# Fitting a nanobody to the helical face of a zinc-ribbon protein

The site posed a problem of mixed chemistry. Its helices presented phenylalanine, methionine, isoleucine and leucine among glutamates, lysines and an arginine, so a binder had to cover nonpolar surface while accommodating charges of both signs. The target was a transposase zinc-ribbon domain-containing protein from unclassified Bacteroidota, and the binder was a nanobody.

Target sequence: MNQKAEKINNASNLLKKFTTIFPDESHCLEMLAELKWKDGFVCRHCGHTNWCHGKSVTSRRCTKCKREESATAHTIFHHCKFSLNVAMKLSLLVCQIPDISSYELSRQVKIRHMTCYHFQKKLLVCQQGQPENELLKELLKEMTKRLEHQPLII

Starting nanobody: QVQLVETGGGLVQTGGSLRLSCKASGRTSIIFIMGWFRQAPGKERDFVAKIYTFTDRTTYADSVKGRFTISRDNASNMVYLLMNNLKPEDTAVYYCAAARGLSPNENRPESYNYWGQGTQVTVSS

Folding the sequences together gives this model.
Amino acid sequence: MNQKAEKINNASNLLKKFTTIFPDESHCLEMLAELKWKDGFVCRHCGHTNWCHGKSVTSRRCTKCKREESATAHTIFHHCKFSLNVAMKLSLLVCQIPDISSYELSRQVKIRHMTCYHFQKKLLVCQQGQPENELLKELLKEMTKRLEHQPLII
Amino acid sequence: QVQLVETGGGLVQTGGSLRLSCKASGRTSIIFIMGWFRQAPGKERDFVAKIYTFTDRTTYADSVKGRFTISRDNASNMVYLLMNNLKPEDTAVYYCAAARGLSPNENRPESYNYWGQGTQVTVSS
């Protein structure tokens, strides 16, 4: 059916545009960290607001108690079995292509079907207004905005 | 490919004001940071100010903090540098720069992928 082929082509085009903006894991982590901490850092352990870079440039270490928080910590992306790059691709496809199957997700990002199925389920539950969802909504909004202004390069 | 073009340079008296503009064109969706650098004769390019394109968060060099303001108009792909209370030591060629990602030190010229041709600012006494 032409609708299935159209969904496959749309998903593939979307991921090509995404990869141009986010060519590697670093770019994805940089964006997430920037959005997560745009209003400043507050240490979850002691409330201190001064920080330095942690083990990576995208993590923040409290300068008082020395606890470190990664960009993905306390987000829907925490403890994913795949990279943030893959997680953002899955999130984009689920957001932009209604009723996309977990089999098509698996094919597009080359991750096991059950892994895609469970993450898709997690995304749909998170759309129910939980606090972690505000960062995901902002991330998806910014990704979509940039994808609309980027012509596809074949 | 991203192209950057600066305008608004010129001659101004000490204490005066000037606004520089930078028009970005091409594949601007890949730009994470827009910034301004300046280079006085015989000196290295020095960081002036930057703005993060996802959040509009800004950062300034200590020497210009409180006097200079960076801002952005996403609809027109313009970045501005409003320079108030100008001093003779602000005399330099000012360069617009863009980075497609974040790096350990976004205040260094090496972290920027695209550069404009520069515009001269001269502050007379």

Every structure and outcome here was computed, with no binding measurement behind it. Residues were numbered sequentially along each chain, not by an antibody scheme. Each trial made one swap in the current lead, the best design up to that point.

## CDR2, between the target's Arg146 and Glu34

The first trial was Thr53→Trp in CDR2, the nanobody's second binding loop. The threonine had hydrogen-bonded to the target's Arg146 through both backbone and side chain. Predicted affinity fell sharply. No reliable pose emerged, so the new contacts were unknown, but the indole probably could not replace a small hydroxyl so close to the arginine.

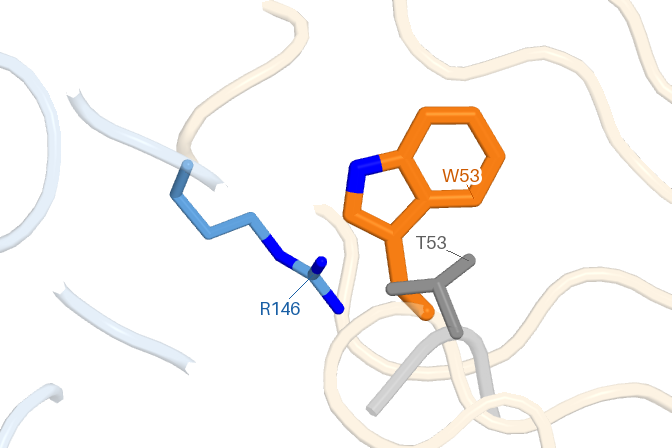
Thr53→Trp beside the target's Arg146, with the old side chain in gray, the new one in orange and the target residue in blue. Each close-up shows one of several predicted models, with close polar atoms joined by dashes; the discussion ignores those that don't recur across predictions.

Phe54→Trp enlarged the neighboring ring, which had rested against the target's Phe22, Met31, Glu142 and Arg146. This variant ranked far worse and could not be placed on the target with confidence. The space between the helices may have had room for a phenyl ring but not for a fused one.

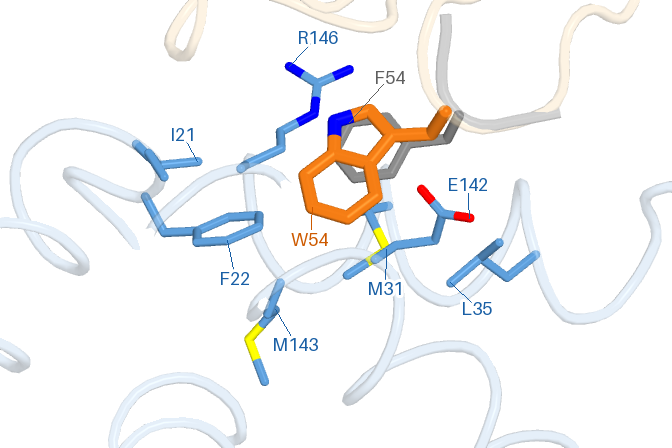
Phe54→Trp among target residues including Phe22, Met31, Glu142 and Arg146.

Tyr52→Gln put a flexible amide where an aromatic ring had lain against the target's Glu34. Computed binding went down steeply, and the arrangement of the complex became uncertain. The ring may have supplied a broad packing surface, or support for the loop, that glutamine lacked.

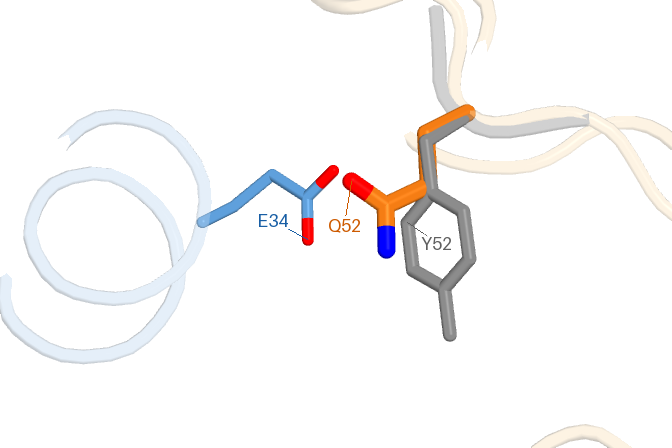
Tyr52→Gln near the target's Glu34, with the variant superimposed on the earlier pose.

## CDR3, near the target's His27

In the third binding loop, Gly101→Tyr added a side chain where glycine had only grazed the target's His27 and Glu30. The design ranked worse. Tyrosine packed against the target's Glu30 and Val57, but the nanobody sat in a different pose, suggesting that the rigid ring fitted only at a cost to the original arrangement.

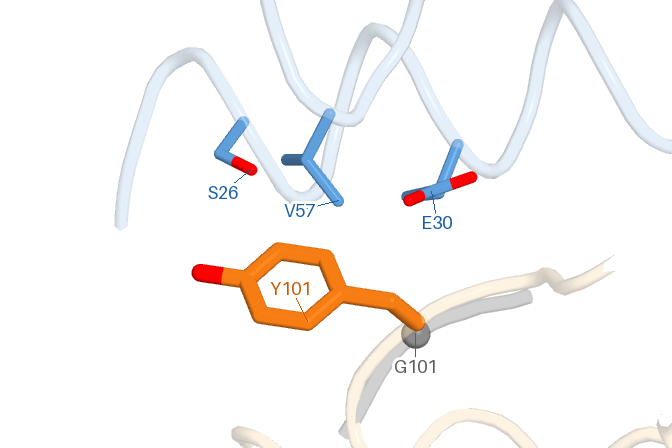
Gly101→Tyr with the target's Ser26, Glu30 and Val57, the old binder superimposed on the new pose.

Arg100→Lys exchanged one positive residue for another. The arginine's side chain had hydrogen-bonded to the backbone of the target's Thr20, and its own backbone to the target's His27. Predicted affinity fell a long way, leaving no dependable pose. Charge alone was apparently insufficient, perhaps because lysine lacks the reach and flat array of hydrogen-bond donors that arginine offers.

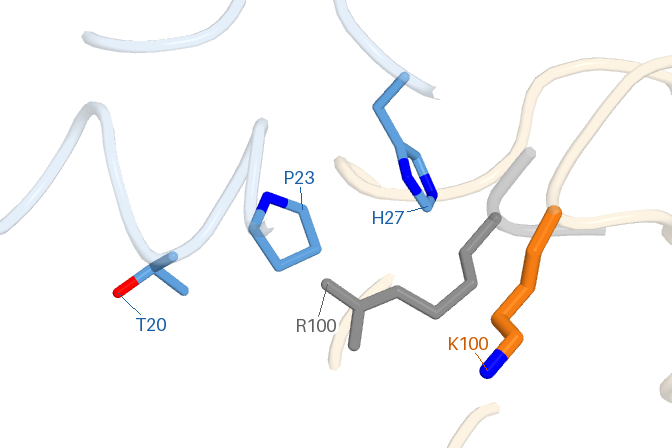
Arg100→Lys beside the target's Thr20, Pro23 and His27.

## The edges of CDR2, CDR3 and CDR1

Thr55→Tyr altered a CDR2 residue that had hydrogen-bonded to the target's Glu34 and nestled against it, Leu35 and Lys38. The result ranked far below the current lead, with no trustworthy model of the complex. Tyrosine also has a hydroxyl, but carries it much farther from the backbone, which probably spoiled both the bond and the close fit.

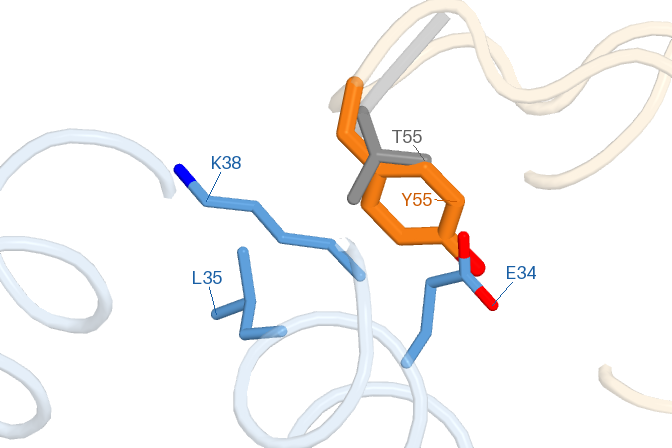
Tyr replacing Thr55 near the target's Glu34, Leu35 and Lys38, with the variant overlaid on the earlier pose.

Arg108→Glu reversed the charge of a CDR3 residue that had no consistent contact with the target. Computed binding nevertheless dropped heavily, and the pose was unresolved. Interface contacts did not explain this; an effect on loop shape or overall charge was possible.

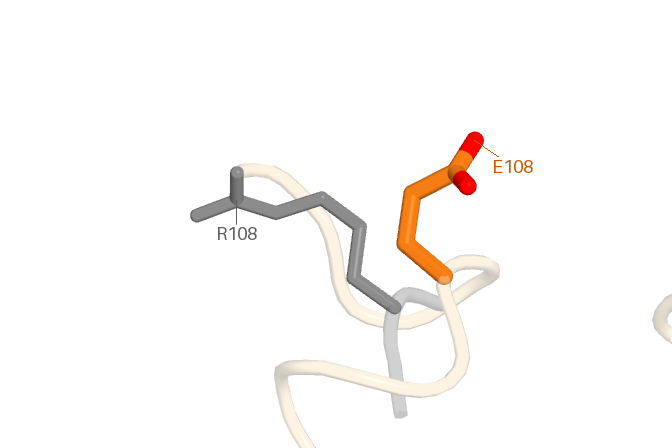
Arg108→Glu, with no target residue near enough to be drawn.

In CDR1, Ser29→Phe replaced a small residue that had touched the target's Arg146 and hydrogen-bonded to it through the backbone. The variant ranked much worse and yielded no convincing complex. A bulky ring may have kept the loop's backbone from approaching the arginine.

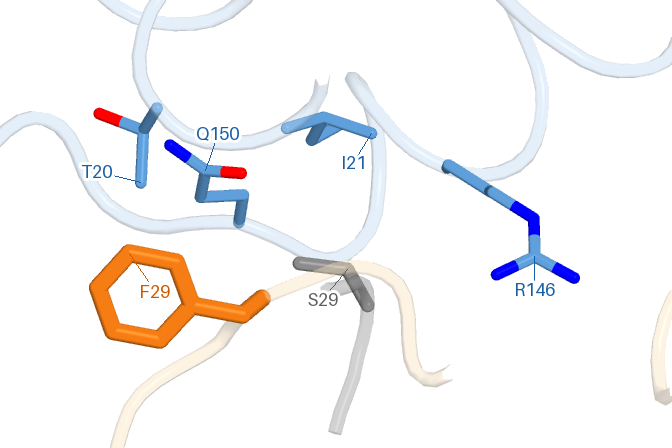
Ser29→Phe near the target's Thr20, Ile21, Arg146 and Gln150, with the variant overlaid on the earlier pose.

## Around the target's Glu30 and Phe22

Gly101→Arg, also made in the starting design, returned to the glycine that had lightly brushed the target's His27 and Glu30. Predicted affinity rose, and this design became the current lead. Arg101 formed a salt bridge with the target's Glu30, hydrogen-bonded to its Ser26 and lay against its His27. Elsewhere, the binder's Ile30 lost contact with the target's Ile21, and Arg100 lost its backbone bond to His27. The new interactions seemed to outweigh those losses: unlike tyrosine, arginine could bend toward the glutamate and complement its charge.

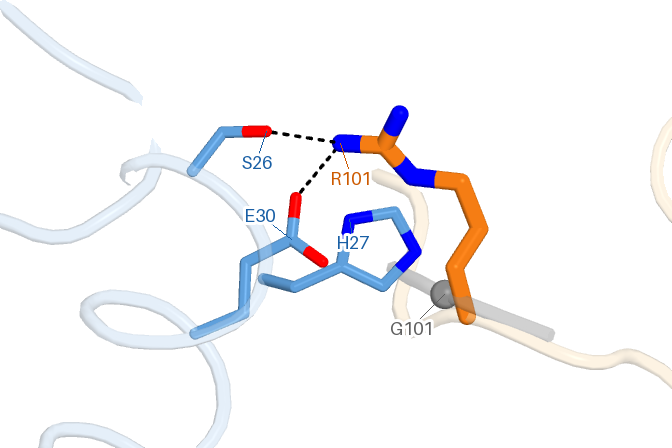
Gly101→Arg with the target's Ser26, His27 and Glu30.

With Arg101 carried forward, Phe32→Asn changed a CDR1 ring that had packed against the target's Phe22. Computed binding went far down, and no pose could be trusted. A short polar amide was probably a poor cover for this aromatic patch.

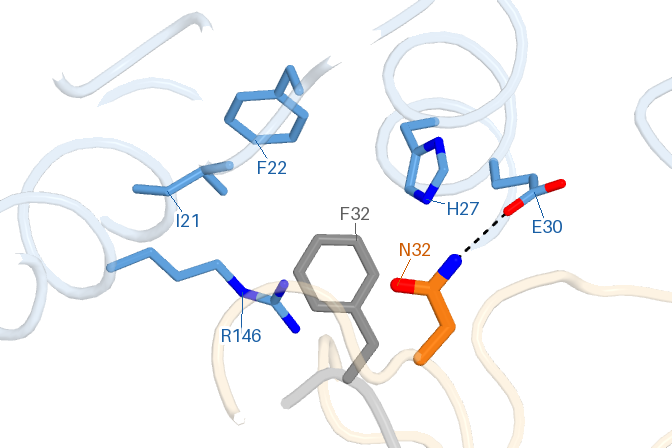
Phe32→Asn among the target's Ile21, Phe22, His27, Glu30 and Arg146.

Leu102→Lys introduced a positive charge into CDR3, where leucine had leaned on the target's Glu30 and Glu34 and made a backbone hydrogen bond to Glu30. Despite those acidic neighbors, the design ranked far worse. Its placement was uncertain, but the result suggested that branched, nonpolar packing against the glutamates' carbon chains mattered more here than an opposite charge.

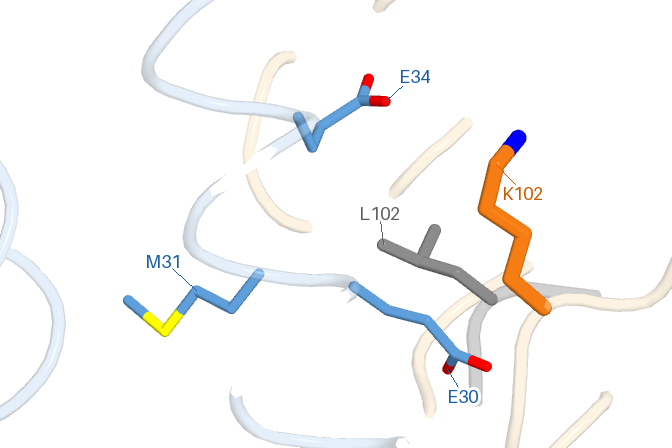
Leu102→Lys beside the target's Glu30, Met31 and Glu34.

Leu102→Gly removed the same side chain from the target's Glu30 and Glu34, leaving a backbone still capable in principle of hydrogen bonding. Again predicted affinity fell steeply, without a reliable pose. Lost leucine packing could account for both results at this position, and glycine may also have loosened the loop.

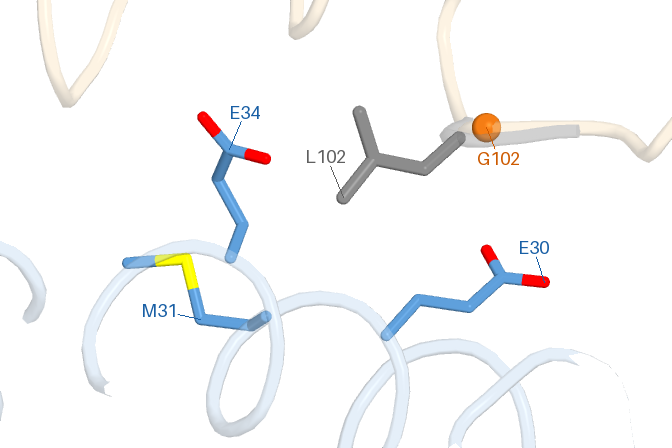
Leu102→Gly near the target's Glu30, Met31 and Glu34, with the variant superimposed on the earlier pose.

## CDR1 and the target's C-terminal tail

Arg27→Asn shortened and neutralized a binder residue that had made only glancing contact with the target's Thr20 and Ile153. The design ranked better and took over as the current lead, now carrying Asn27 and Arg101. The asparagine hydrogen-bonded to the target's Gln150, and the binder's Ile30 regained its packing against the target's Ile21. A compact amide with a definite partner probably suited this rim better than a long, loosely engaged cation.

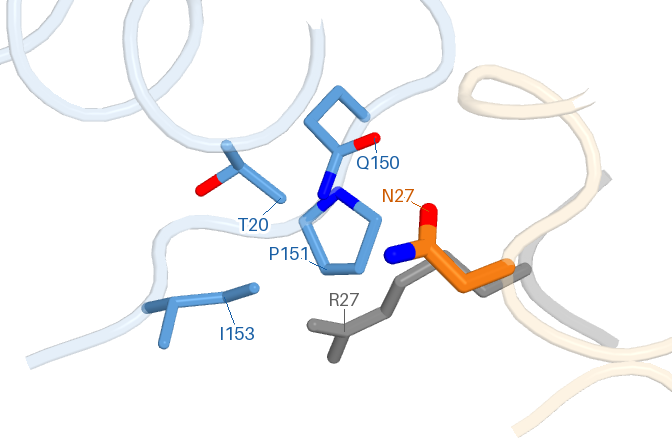
Arg27→Asn with the target's Thr20, Gln150, Pro151 and Ile153.

## CDR2, beside the target's Met31 and Arg146

Phe54→Leu put a smaller aliphatic group in place of the ring that had contacted the target's Phe22, Met31, Glu142 and Arg146. Computed binding stayed about level, and the current lead kept its phenylalanine. Leucine packed against the target's Met31, Glu34 and Glu142, while the binder's Phe32 gained contact with Arg146. The binder's Thr53 lost its backbone bond to Arg146 and Thr55 lost the target's Leu35, but framework Arg72 no longer sat close to the like charge of Arg146. These changes may have roughly cancelled. Taken with the tryptophan result, they suggested that the position tolerated a smaller hydrophobe more readily than a larger one.

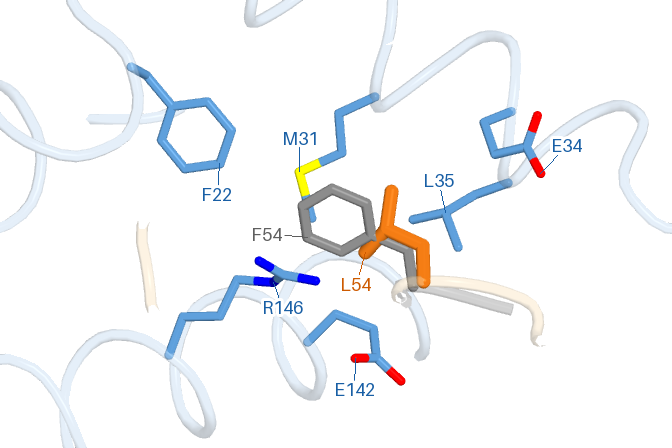
Phe54→Leu among the target's Phe22, Met31, Glu34, Leu35, Glu142 and Arg146.

Thr53→Val exchanged a hydroxyl for a methyl on the residue whose side chain and backbone had bonded to the target's Arg146. Predicted affinity fell, and the swap was not kept. Valine scarcely reached Arg146. The binder's Phe54 lost the target's Phe22 and Thr55 lost its Leu35, although the binder's Phe32 gained packing against Arg146 and Arg72 was no longer near that charge. Because valine nearly matches threonine in shape, the missing hydroxyl was the likely cause, a loss shared by the tryptophan variant.

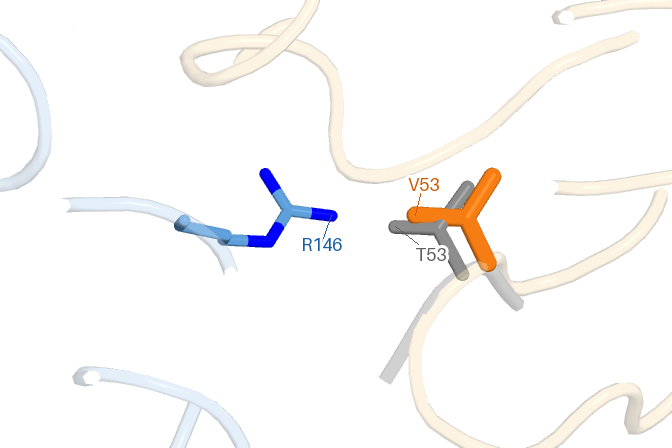
Thr53→Val beside the target's Arg146.

## The whole interface

The best design carried Gly101→Arg and Arg27→Asn. It ranked far better than the start, and its interface was predicted with confidence.

Final nanobody: QVQLVETGGGLVQTGGSLRLSCKASGNTSIIFIMGWFRQAPGKERDFVAKIYTFTDRTTYADSVKGRFTISRDNASNMVYLLMNNLKPEDTAVYYCAAARRLSPNENRPESYNYWGQGTQVTVSS

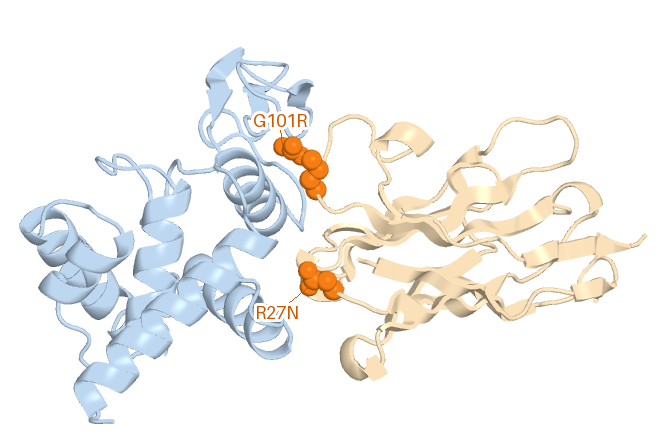
The final complex, with the target in pale blue, the binder in pale orange and the side chains that differ from the start as orange spheres.

The predictions favored a binder that surrounded the target's Arg146 with hydrogen bonds, from the backbones of Ser29, Ile31 and Thr53 and from the Thr53 hydroxyl. They favored nonpolar cover for the target's Phe22 and Met31, supplied by Phe32 and Phe54, with leucine about as good at position 54. Along the target's Glu34, the preferred binder residues were aromatic Tyr52, small polar Thr55 and hydrophobic Leu102; Arg57 added a salt bridge that was never tested. At position 100, arginine suited the target's Thr20 backbone far better than lysine did.

Predicted gains came from giving lightly engaged positions a matching partner: a short amide at 27 for the target's Gln150, and a flexible cation at 101 for its Glu30. That salt bridge persisted in the final model, whereas the bond to the target's Ser26 did not. The predictions disfavored larger aromatic side chains at binder positions 29, 53, 54, 55 and 101, removal of the Thr53 hydroxyl, loss of packing at 32, 52 or 102, and charge reversal at 108, even though that residue had no steady partner on the target.